# Mutating an antibody Fv against a DUF2249 protein

Target, a DUF2249 domain-containing protein from Aquabacterium sp.: MSELSTGGLLDVRHLRPHERHAVILASFDALAEGQAIEVVSDHQPVALYHQFASIRRDQFRWESVECGPQVWRVRIQRQDGSFA

Starting heavy and light variable domains: VH: QVQLQQSDAELVKPGASVKISCKASGYTFKGKVVHWAKQKPEQGLEWIGYINTKSGNTKYNEKFKGKATLTADKSSSTAYMQLNSLTSEDSAVYFCKRGGAPHWGQGTTLTVSS VL: DIQMTQSPASLSVSVGETVTITCRASENIDFYLAWYQQKQGKSPQLLVYAALSLEDGVPSRFSGSGSGTQYSLKINSLQSEDFGSYYCQHDYNYPLTFGGGTRLEIK

Here is the predicted structure of the unmutated complex.
């Protein structure tokens, strides 16, 4: 099992929904270039993706690692973004 | 004005190698991802891979491992794709694309002919 | 790999008509989908990203919709400049894959 970069694992399942995005963005904004966080959630992170695509476009790369139905896991790396 | 200027069309023989360039201007190249894609006539687009222009880290479509090698030169703001052991199946238009932004290179046509 | 199935493969329509092009992913891609227009001999041009978001400068007659495995691009009141090829593409996971394309031709 590979270790994550120094950004680490961020399990938000124990946070209130309205707190989750702020914590994730703060953790992402603390990353050095090339570092990543891995976010673990109990919900599809669609709203989070659209938020990143809107306010952090070309600053991140997004990779879905686990796709439910109980656990969603996404890796968000601080660097140039996805294809589009 | 953001631009990705690709090298000129190439006509090469089977078995040869070619190196396609993609020179960026109008944005800070270092720290941006550059993607590469292939388009054959009457076929769709295929993603080849990307390179991180700061770290040099790459990701490849498994289909293109061993065929394509992606590099970048930060001092000249240029990404490169080398294609090896060329066959007629490699004849296509190749594009570079800036990651996380709408900008594409103009395309480089590769023709592999005996 | 996630396969992207685009339909129709080609379509012949008149200026002023409304067109819908569809794209089905073999797996859930959670809005990680883009639409491109490509004119013959040119690079693809981004129309829609994140399934629903219109790229700056793209006319409002274009719109994206869908969720899960089913996505659509709608073009209202077609203009002569809208003829060309259209592609969907996901970046949900690797490898990134494109739909087979839809050629939109004047009737």
């Amino acid at each position: 099992m590979s270790e994550l970069s120094t950004g680490g694992l961020l399990d938000v399942r124990h946070l209130r929904p309205h707190e989750r995005h702020a914590v994730i963005l703060a953790s992402f904004d603390a990353l050095a270039e090339g570092q990543a966080i891995e976010v673990v959630s109990d919900h599809q992170p669609v709203a989070l993706y659209h938020q990143f695509a809107s306010i952090r476009r070309d600053q991140f790369r997004w990779e879905s690692v686990e796709c439910g139905p109980q656990v969603w896991r996404v890796r968000i790396q601080r660097q140039d973004g996805s294809f589009a | 004005q953001v631009q990705l200027q690709q090298s000129d069309a190439e006509l090469v023989k089977p078995g040869a190698s070619v190196k396609i360039s993609c020179k960026a201007s109008g944005y800070t190249f270092k720290g941006k991802v550059v993607h590469w894609a292939k388009q054959k006539p009457e076929q769709g687009l295929e993603w080849i891979g990307y390179i991180n222009t700061k770290s040099g880290n790459t990701k490849y479509n498994e289909k293109f491992k061993g065929k394509a090698t992606l590099t970048a030169d930060k001092s000249s703001s240029t990404a490169y794709m080398q294609l090896n052991s060329l066959t007629s199946e490699d004849s296509a238009v190749y594009f570079c694309k800036r990651g996380g932004a709408p900008h594409w290179g103009q395309g480089t046509t590769l023709t592999v002919s005996s | 790999d996630i396969q992207m199935t685009q339909s129709p493969a080609s379509l012949s329509v008149s200026v002023g008509e409304t067109v819908t092009i569809t794209c089905r992913a073999s797996e859930n891609i959670d809005f990680y989908l883009a639409w491109y227009q490509q004119k013959q001999g040119k690079s693809p041009q981004l129309l829609v990203y994140a399934a629903l978001s219109l790229e700056d400068g793209v006319p409002s007659r274009f719109s994206g919709s869908g969720s899960g495995t089913q996505y659509s691009l709608k073009i209202n009141s077609l203009q002569s400049e809208d003829f060309g090829s259209y592609y969907c593409q996901h970046d949900y996971n690797y490898p990134l894959t494109f739909g087979g394309g839809t050629r939109l031709e004047i009737k």

The site spans a helical face (Val46, Tyr49, His50), a strand (Arg61 to Ser64), the Arg57–Asp58 loop and the tail (Gln79 to Ala84). Numbering is sequential along each chain, with binder residues marked heavy-chain or light-chain and all others belonging to the target.

Every structure and outcome here is computed, and none is measured. Each round mutates the parent sequence, the best design so far.

## Round 1: heavy-chain G100E

True or false: G100E changes predicted binding very little.

Prediction: False; binding deteriorates. In CDR-H3, heavy-chain Gly100 hydrogen-bonds through its backbone to Arg57 and Ser82. The variant cannot be placed reliably, perhaps because a side chain crowds this close approach.

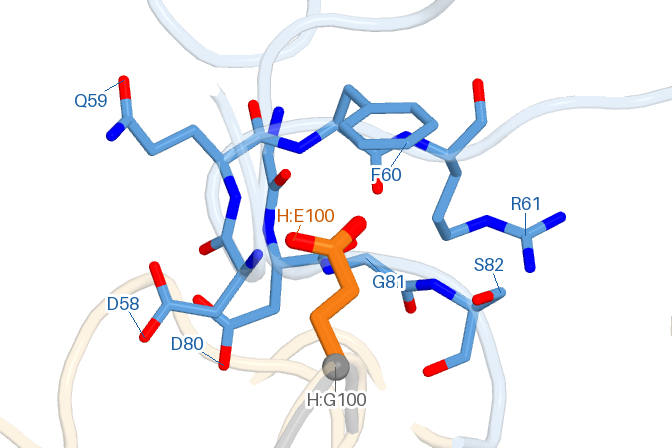
Heavy-chain G100E laid onto the parent's pose near Asp58 and Ser82, with old side chains gray, new ones orange and target residues blue. Throughout, dashed lines are the polar contacts of just the one model drawn; some don't hold up in repeat predictions, and the text doesn't count them.

## Round 2: heavy-chain G100Y

True or false: G100Y would boost predicted affinity.

Prediction: False; affinity goes down. Again no dependable pose emerges. Since a neutral ring also fares poorly, lost space or backbone flexibility is a likelier cause than charge.

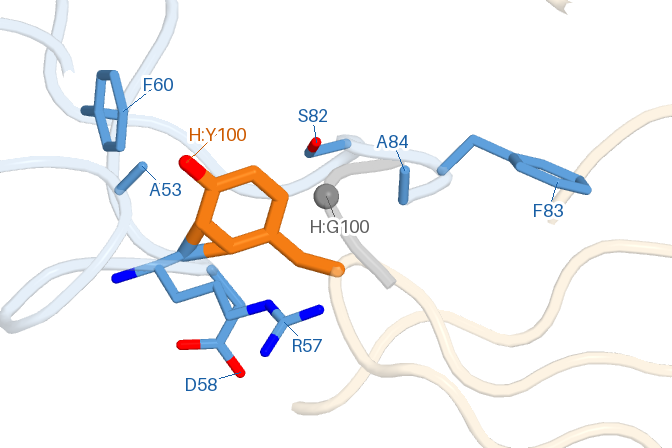
Heavy-chain G100Y near Arg57, Asp58 and Ser82.

## Round 3: light-chain N28Y

Does N28Y weaken or strengthen the modelled grip?

Prediction: Neither; the grip is essentially unchanged. In CDR-L1, light-chain Asn28 only grazes Gln44, and tyrosine only grazes Ser64 and Cys67. Contacts shift elsewhere, but this position seems too peripheral to matter much. The parent sequence stands.

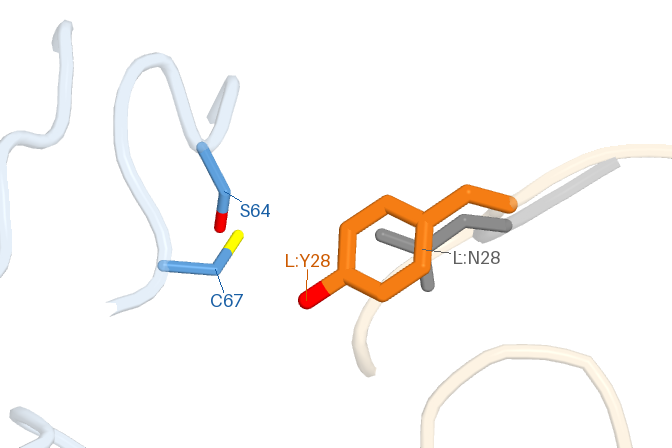
Light-chain N28Y near Ser64 and Cys67, with the old binder laid onto the new pose.

## Round 4: heavy-chain V33I

Would you keep the V33I variant or drop it?

Prediction: Either way; binding hardly shifts. In CDR-H1, heavy-chain Val33 rests against Gln79 and Asp80, with a backbone hydrogen bond to the latter. Isoleucine retains only the Asp80 packing, while light-chain Tyr49 picks up Ala53, possibly compensating. Valine stays.

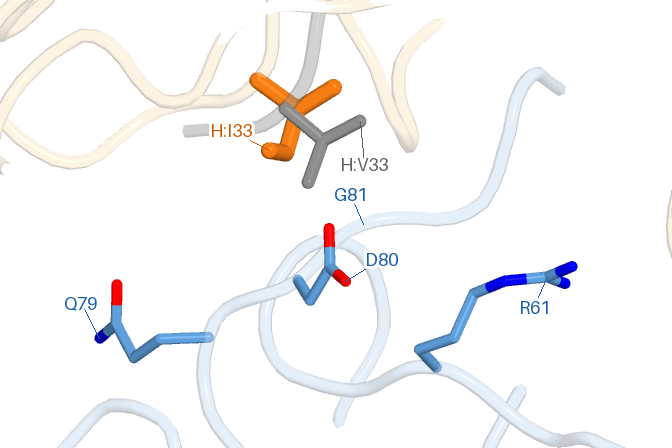
Heavy-chain V33I beside Gln79, Asp80 and Gly81.

## Round 5: heavy-chain Y50W

True or false: Y50W changes predicted binding very little.

Prediction: True. Heavy-chain Tyr50, in CDR-H2, lies against Arg61 and hydrogen-bonds to it. Tryptophan merely brushes Gln79, while heavy-chain His35 gains packing on Ser82. This contact with Arg61 appears dispensable, but without an improvement tyrosine remains.

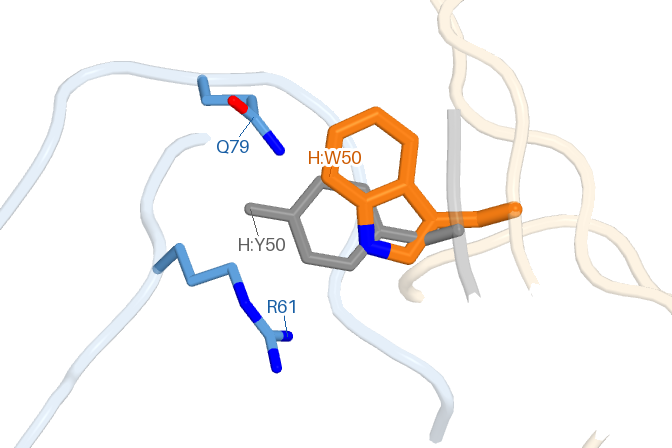
Heavy-chain Y50W near Arg61 and Gln79.

## Round 6: light-chain D91T

True or false: D91T would raise predicted affinity.

Prediction: False; affinity falls. Light-chain Asp91, in CDR-L3, hydrogen-bonds to Ser82 and the Phe83 backbone. With threonine, the pose becomes uncertain. A branched, neutral side chain probably cannot hold the tail as the carboxylate does.

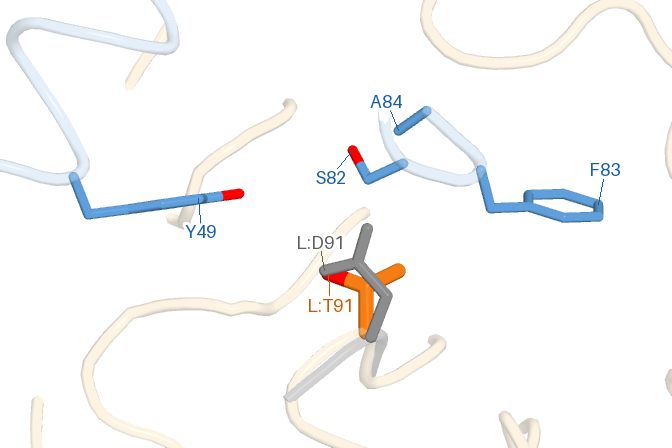
Light-chain D91T laid onto the parent's pose near Ser82 and Phe83.

## Round 7: light-chain Y32N and L52R

Do Y32N and L52R together loosen or tighten the modelled grip?

Prediction: They tighten it greatly, and the pair is carried forward. Light-chain Tyr32 packs against the target's Tyr49 and Trp62 and hydrogen-bonds to Trp62. Asparagine gives up Trp62 but adds a hydrogen bond to Tyr49. In CDR-L2, light-chain Leu52 scarcely reaches His50, whereas the longer arginine lies against it.

Light-chain Asp30 also gains a bond to the Ser64 backbone. The light chain may sit better along the helix and strand, though neither mutation can be credited alone.

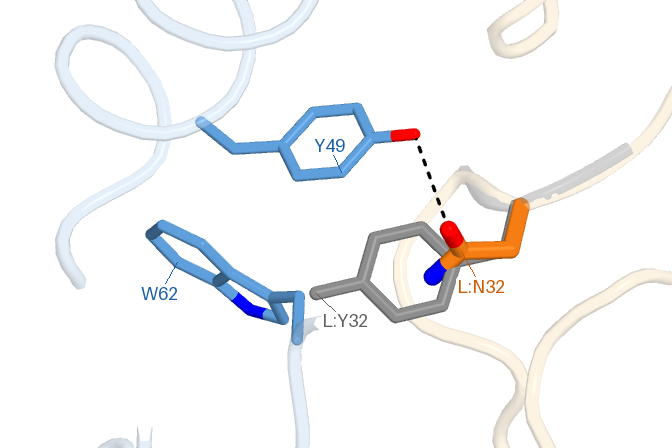
Light-chain Y32N near Tyr49 and Trp62, with the old binder laid onto the new pose.

## Round 8: light-chain F31W

Would you keep or drop F31W?

Prediction: Keep it; binding improves. Light-chain Phe31 covers Val46, Tyr49 and His50, with a backbone hydrogen bond to Tyr49. Tryptophan preserves all this and reaches Gln44 and Trp62, so its broader ring likely fills the space between helix and strand. Heavy-chain Gly100 also gains a backbone bond to Ala84. The parent sequence now includes F31W.

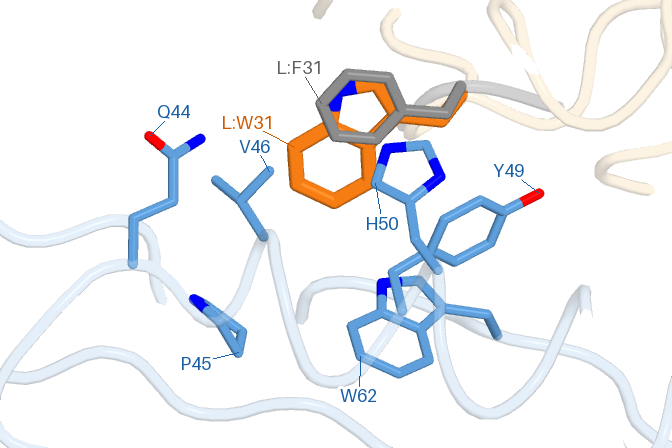
Light-chain F31W among Gln44, Val46, Tyr49, His50 and Trp62.

## Round 9: light-chain D30L

True or false: D30L leaves predicted binding about the same.

Prediction: False; binding deteriorates sharply. Light-chain Asp30 packs against Trp62 and hydrogen-bonds to both the backbone and side chain of Ser64. Leucine touches both residues, but its hydrocarbon side chain cannot form those bonds. Light-chain Trp31 also loses Trp62, suggesting that aspartate anchors the loop.

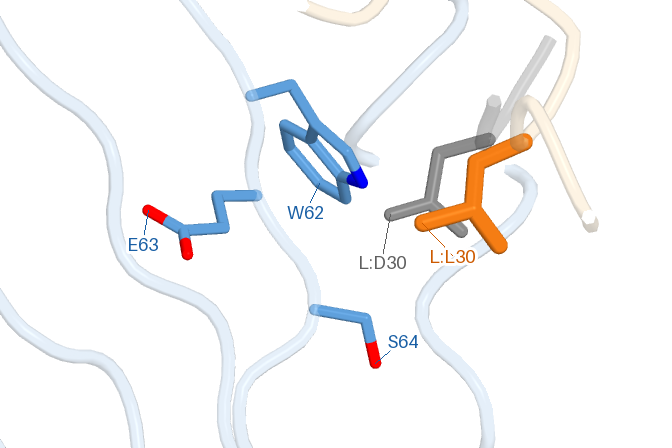
Light-chain D30L beside Trp62, Glu63 and Ser64.

## Round 10: heavy-chain A101L and light-chain W31Y

True or false: A101L with W31Y would boost predicted affinity.

Prediction: False; affinity drops steeply. Heavy-chain position 101 only skims the target, whether alanine or leucine. At light-chain position 31, tyrosine keeps Val46 and Tyr49 but loses Gln44, His50 and Trp62, and light-chain Asn32 lets go of Tyr49. The smaller ring is a plausible cause, but the leucine may contribute.

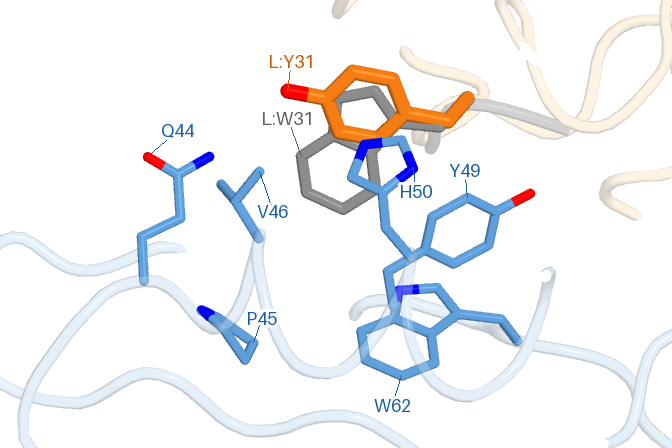
Light-chain W31Y among Val46, Tyr49, His50 and Trp62.

## Round 11: heavy-chain G99S

Does G99S weaken or strengthen the modelled grip?

Prediction: It strengthens it, and serine joins the parent sequence. Heavy-chain Gly99 makes only glancing contact with Asp58, Ser82 and Phe83. Serine hydrogen-bonds to Asp58 and packs against Gly81, so a small hydroxyl group seems to suit the gap. Light-chain Ala50 gains a backbone bond to His50, while heavy-chain His35 loses Ser82.

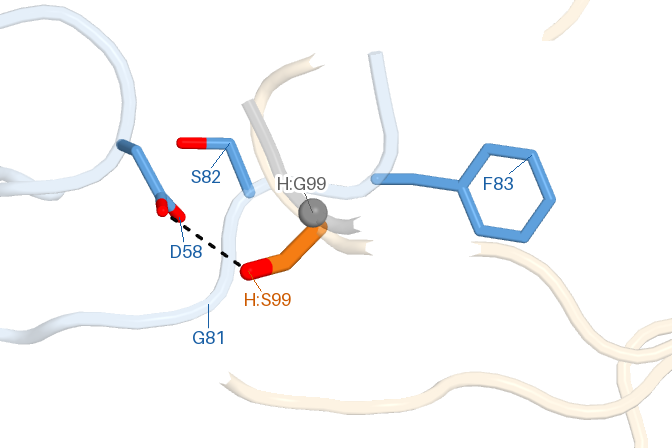
Heavy-chain G99S near Asp58 and Gly81.

## Round 12: light-chain D30E and N32P

Would you keep or drop the D30E and N32P pair?

Prediction: Drop it; binding suffers. Glutamate keeps the charge of light-chain Asp30 but loses the Ser64 bonds and hardly meets Trp62, perhaps because it is too long. Proline still packs against Tyr49 but lacks the hydrogen bond of light-chain Asn32. Light-chain Trp31 and Ala50 lose their backbone bonds to the helix too. Either mutation could be responsible.

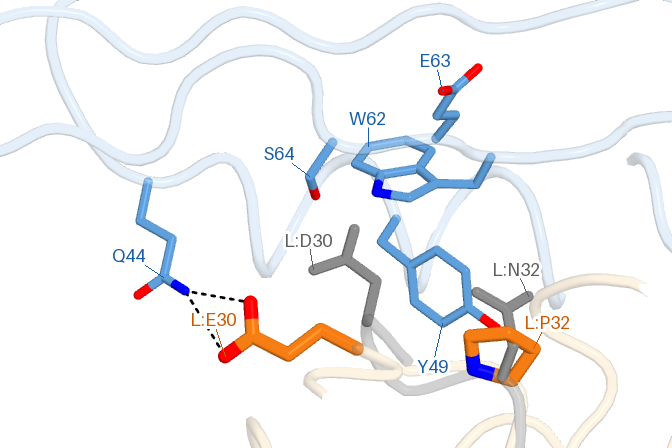
Light-chain D30E and N32P near Tyr49, Trp62 and Ser64.

## Round 13: light-chain D91G

True or false: D91G changes predicted binding very little.

Prediction: False; binding weakens. In the current parent sequence, light-chain Asp91 forms a salt bridge with Arg61 and hydrogen-bonds to Arg61 and the Phe83 backbone. Glycine only brushes Arg61, and light-chain Tyr94 loses its bond to Gln79. As with threonine, the missing carboxylate is the likely cause.

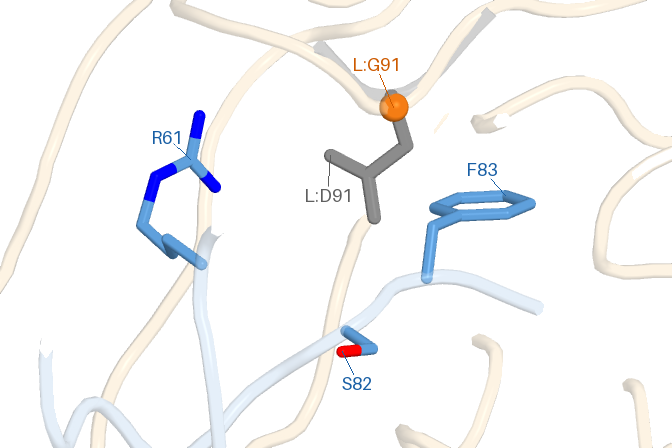
Light-chain D91G near Arg61, Ser82 and Phe83.

## Round 14: heavy-chain G100K

True or false: G100K would increase predicted affinity.

Prediction: False; affinity declines. Heavy-chain Gly100 now makes backbone hydrogen bonds to Arg57, Ser82, Phe83 and Ala84. Lysine trades them for packing on Arg57 and Asp58, and heavy-chain Lys32 loses its salt bridge to Asp58. Acidic, aromatic and basic replacements all fare worse, suggesting little room for a large side chain.

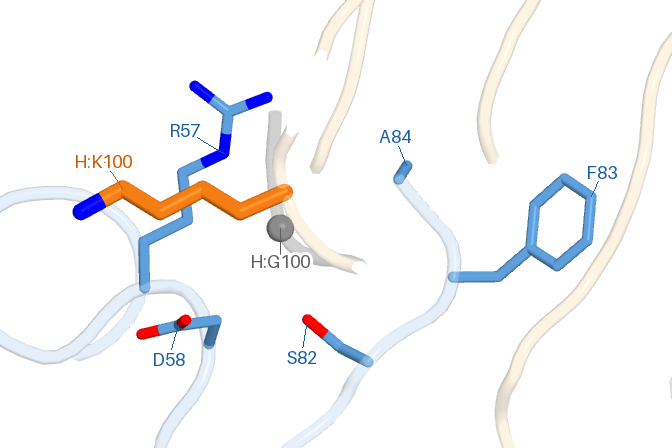
Heavy-chain G100K near Arg57, Asp58 and Ser82 to Ala84.

## Round 15: heavy-chain K97N

Does K97N loosen or tighten the modelled grip?

Prediction: It loosens it greatly. At the base of CDR-H3, heavy-chain Lys97 packs against Phe83 and hydrogen-bonds to its backbone. Asparagine does both too, so direct contacts do not explain the drop. Elsewhere, heavy-chain Val33 loses Asp80, heavy-chain Gly100 its bond to Phe83, and light-chain Ala50 its bond to His50. Lysine's length or charge may help position the tail.

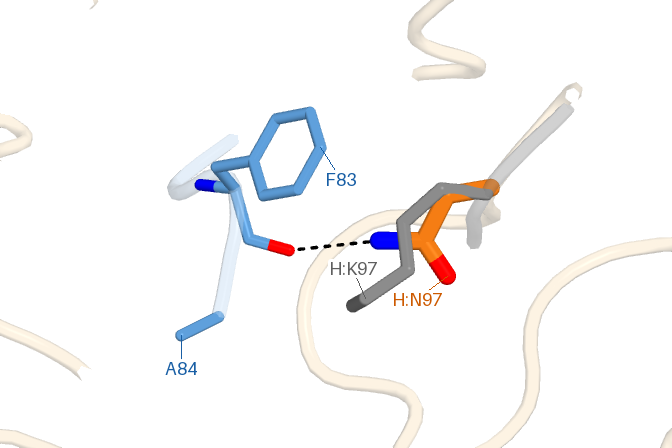
Heavy-chain K97N beside Phe83 and Ala84.

## The final design

The best design, from round 11, combines light-chain F31W, Y32N and L52R with heavy-chain G99S. It has a confidently modelled interface and is predicted to bind far better than the start.

Final sequences: VH: QVQLQQSDAELVKPGASVKISCKASGYTFKGKVVHWAKQKPEQGLEWIGYINTKSGNTKYNEKFKGKATLTADKSSSTAYMQLNSLTSEDSAVYFCKRSGAPHWGQGTTLTVSS VL: DIQMTQSPASLSVSVGETVTITCRASENIDWNLAWYQQKQGKSPQLLVYAARSLEDGVPSRFSGSGSGTQYSLKINSLQSEDFGSYYCQHDYNYPLTFGGGTRLEIK

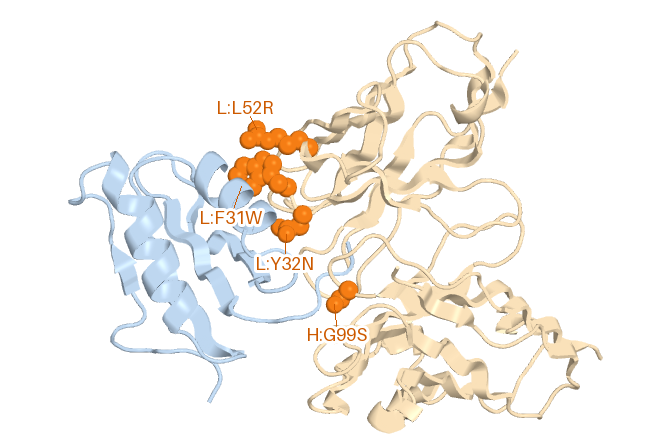
The final complex, with the target pale blue, the binder pale orange and side chains that differ from the start as orange spheres.

## What this target wants

The predictions favor enclosing the target's Phe83 between the two chains, in a pocket that includes heavy-chain His35, Trp47 and Trp104 and light-chain Tyr36, Leu96 and Phe98. Around the tail, they favor heavy-chain Lys97, a small hydrogen-bond donor at heavy-chain 99 for Asp58, glycine at heavy-chain 100, and the carboxylate of light-chain Asp91 for Arg61 and the Phe83 backbone.

Along the helix and strand, they favor a short hydrogen-bond acceptor at light-chain 30 for Ser64, the broad ring of light-chain Trp31, and light-chain Asn32 paired with Arg52 for Tyr49 and His50.

Light-chain 28 and heavy-chain 33 and 50 tolerate the larger residues tried, without predicted benefit. The models argue against bulk at heavy-chain 100, against shortening heavy-chain Lys97 to asparagine, and against removing the carboxylates at light-chain 30 and 91.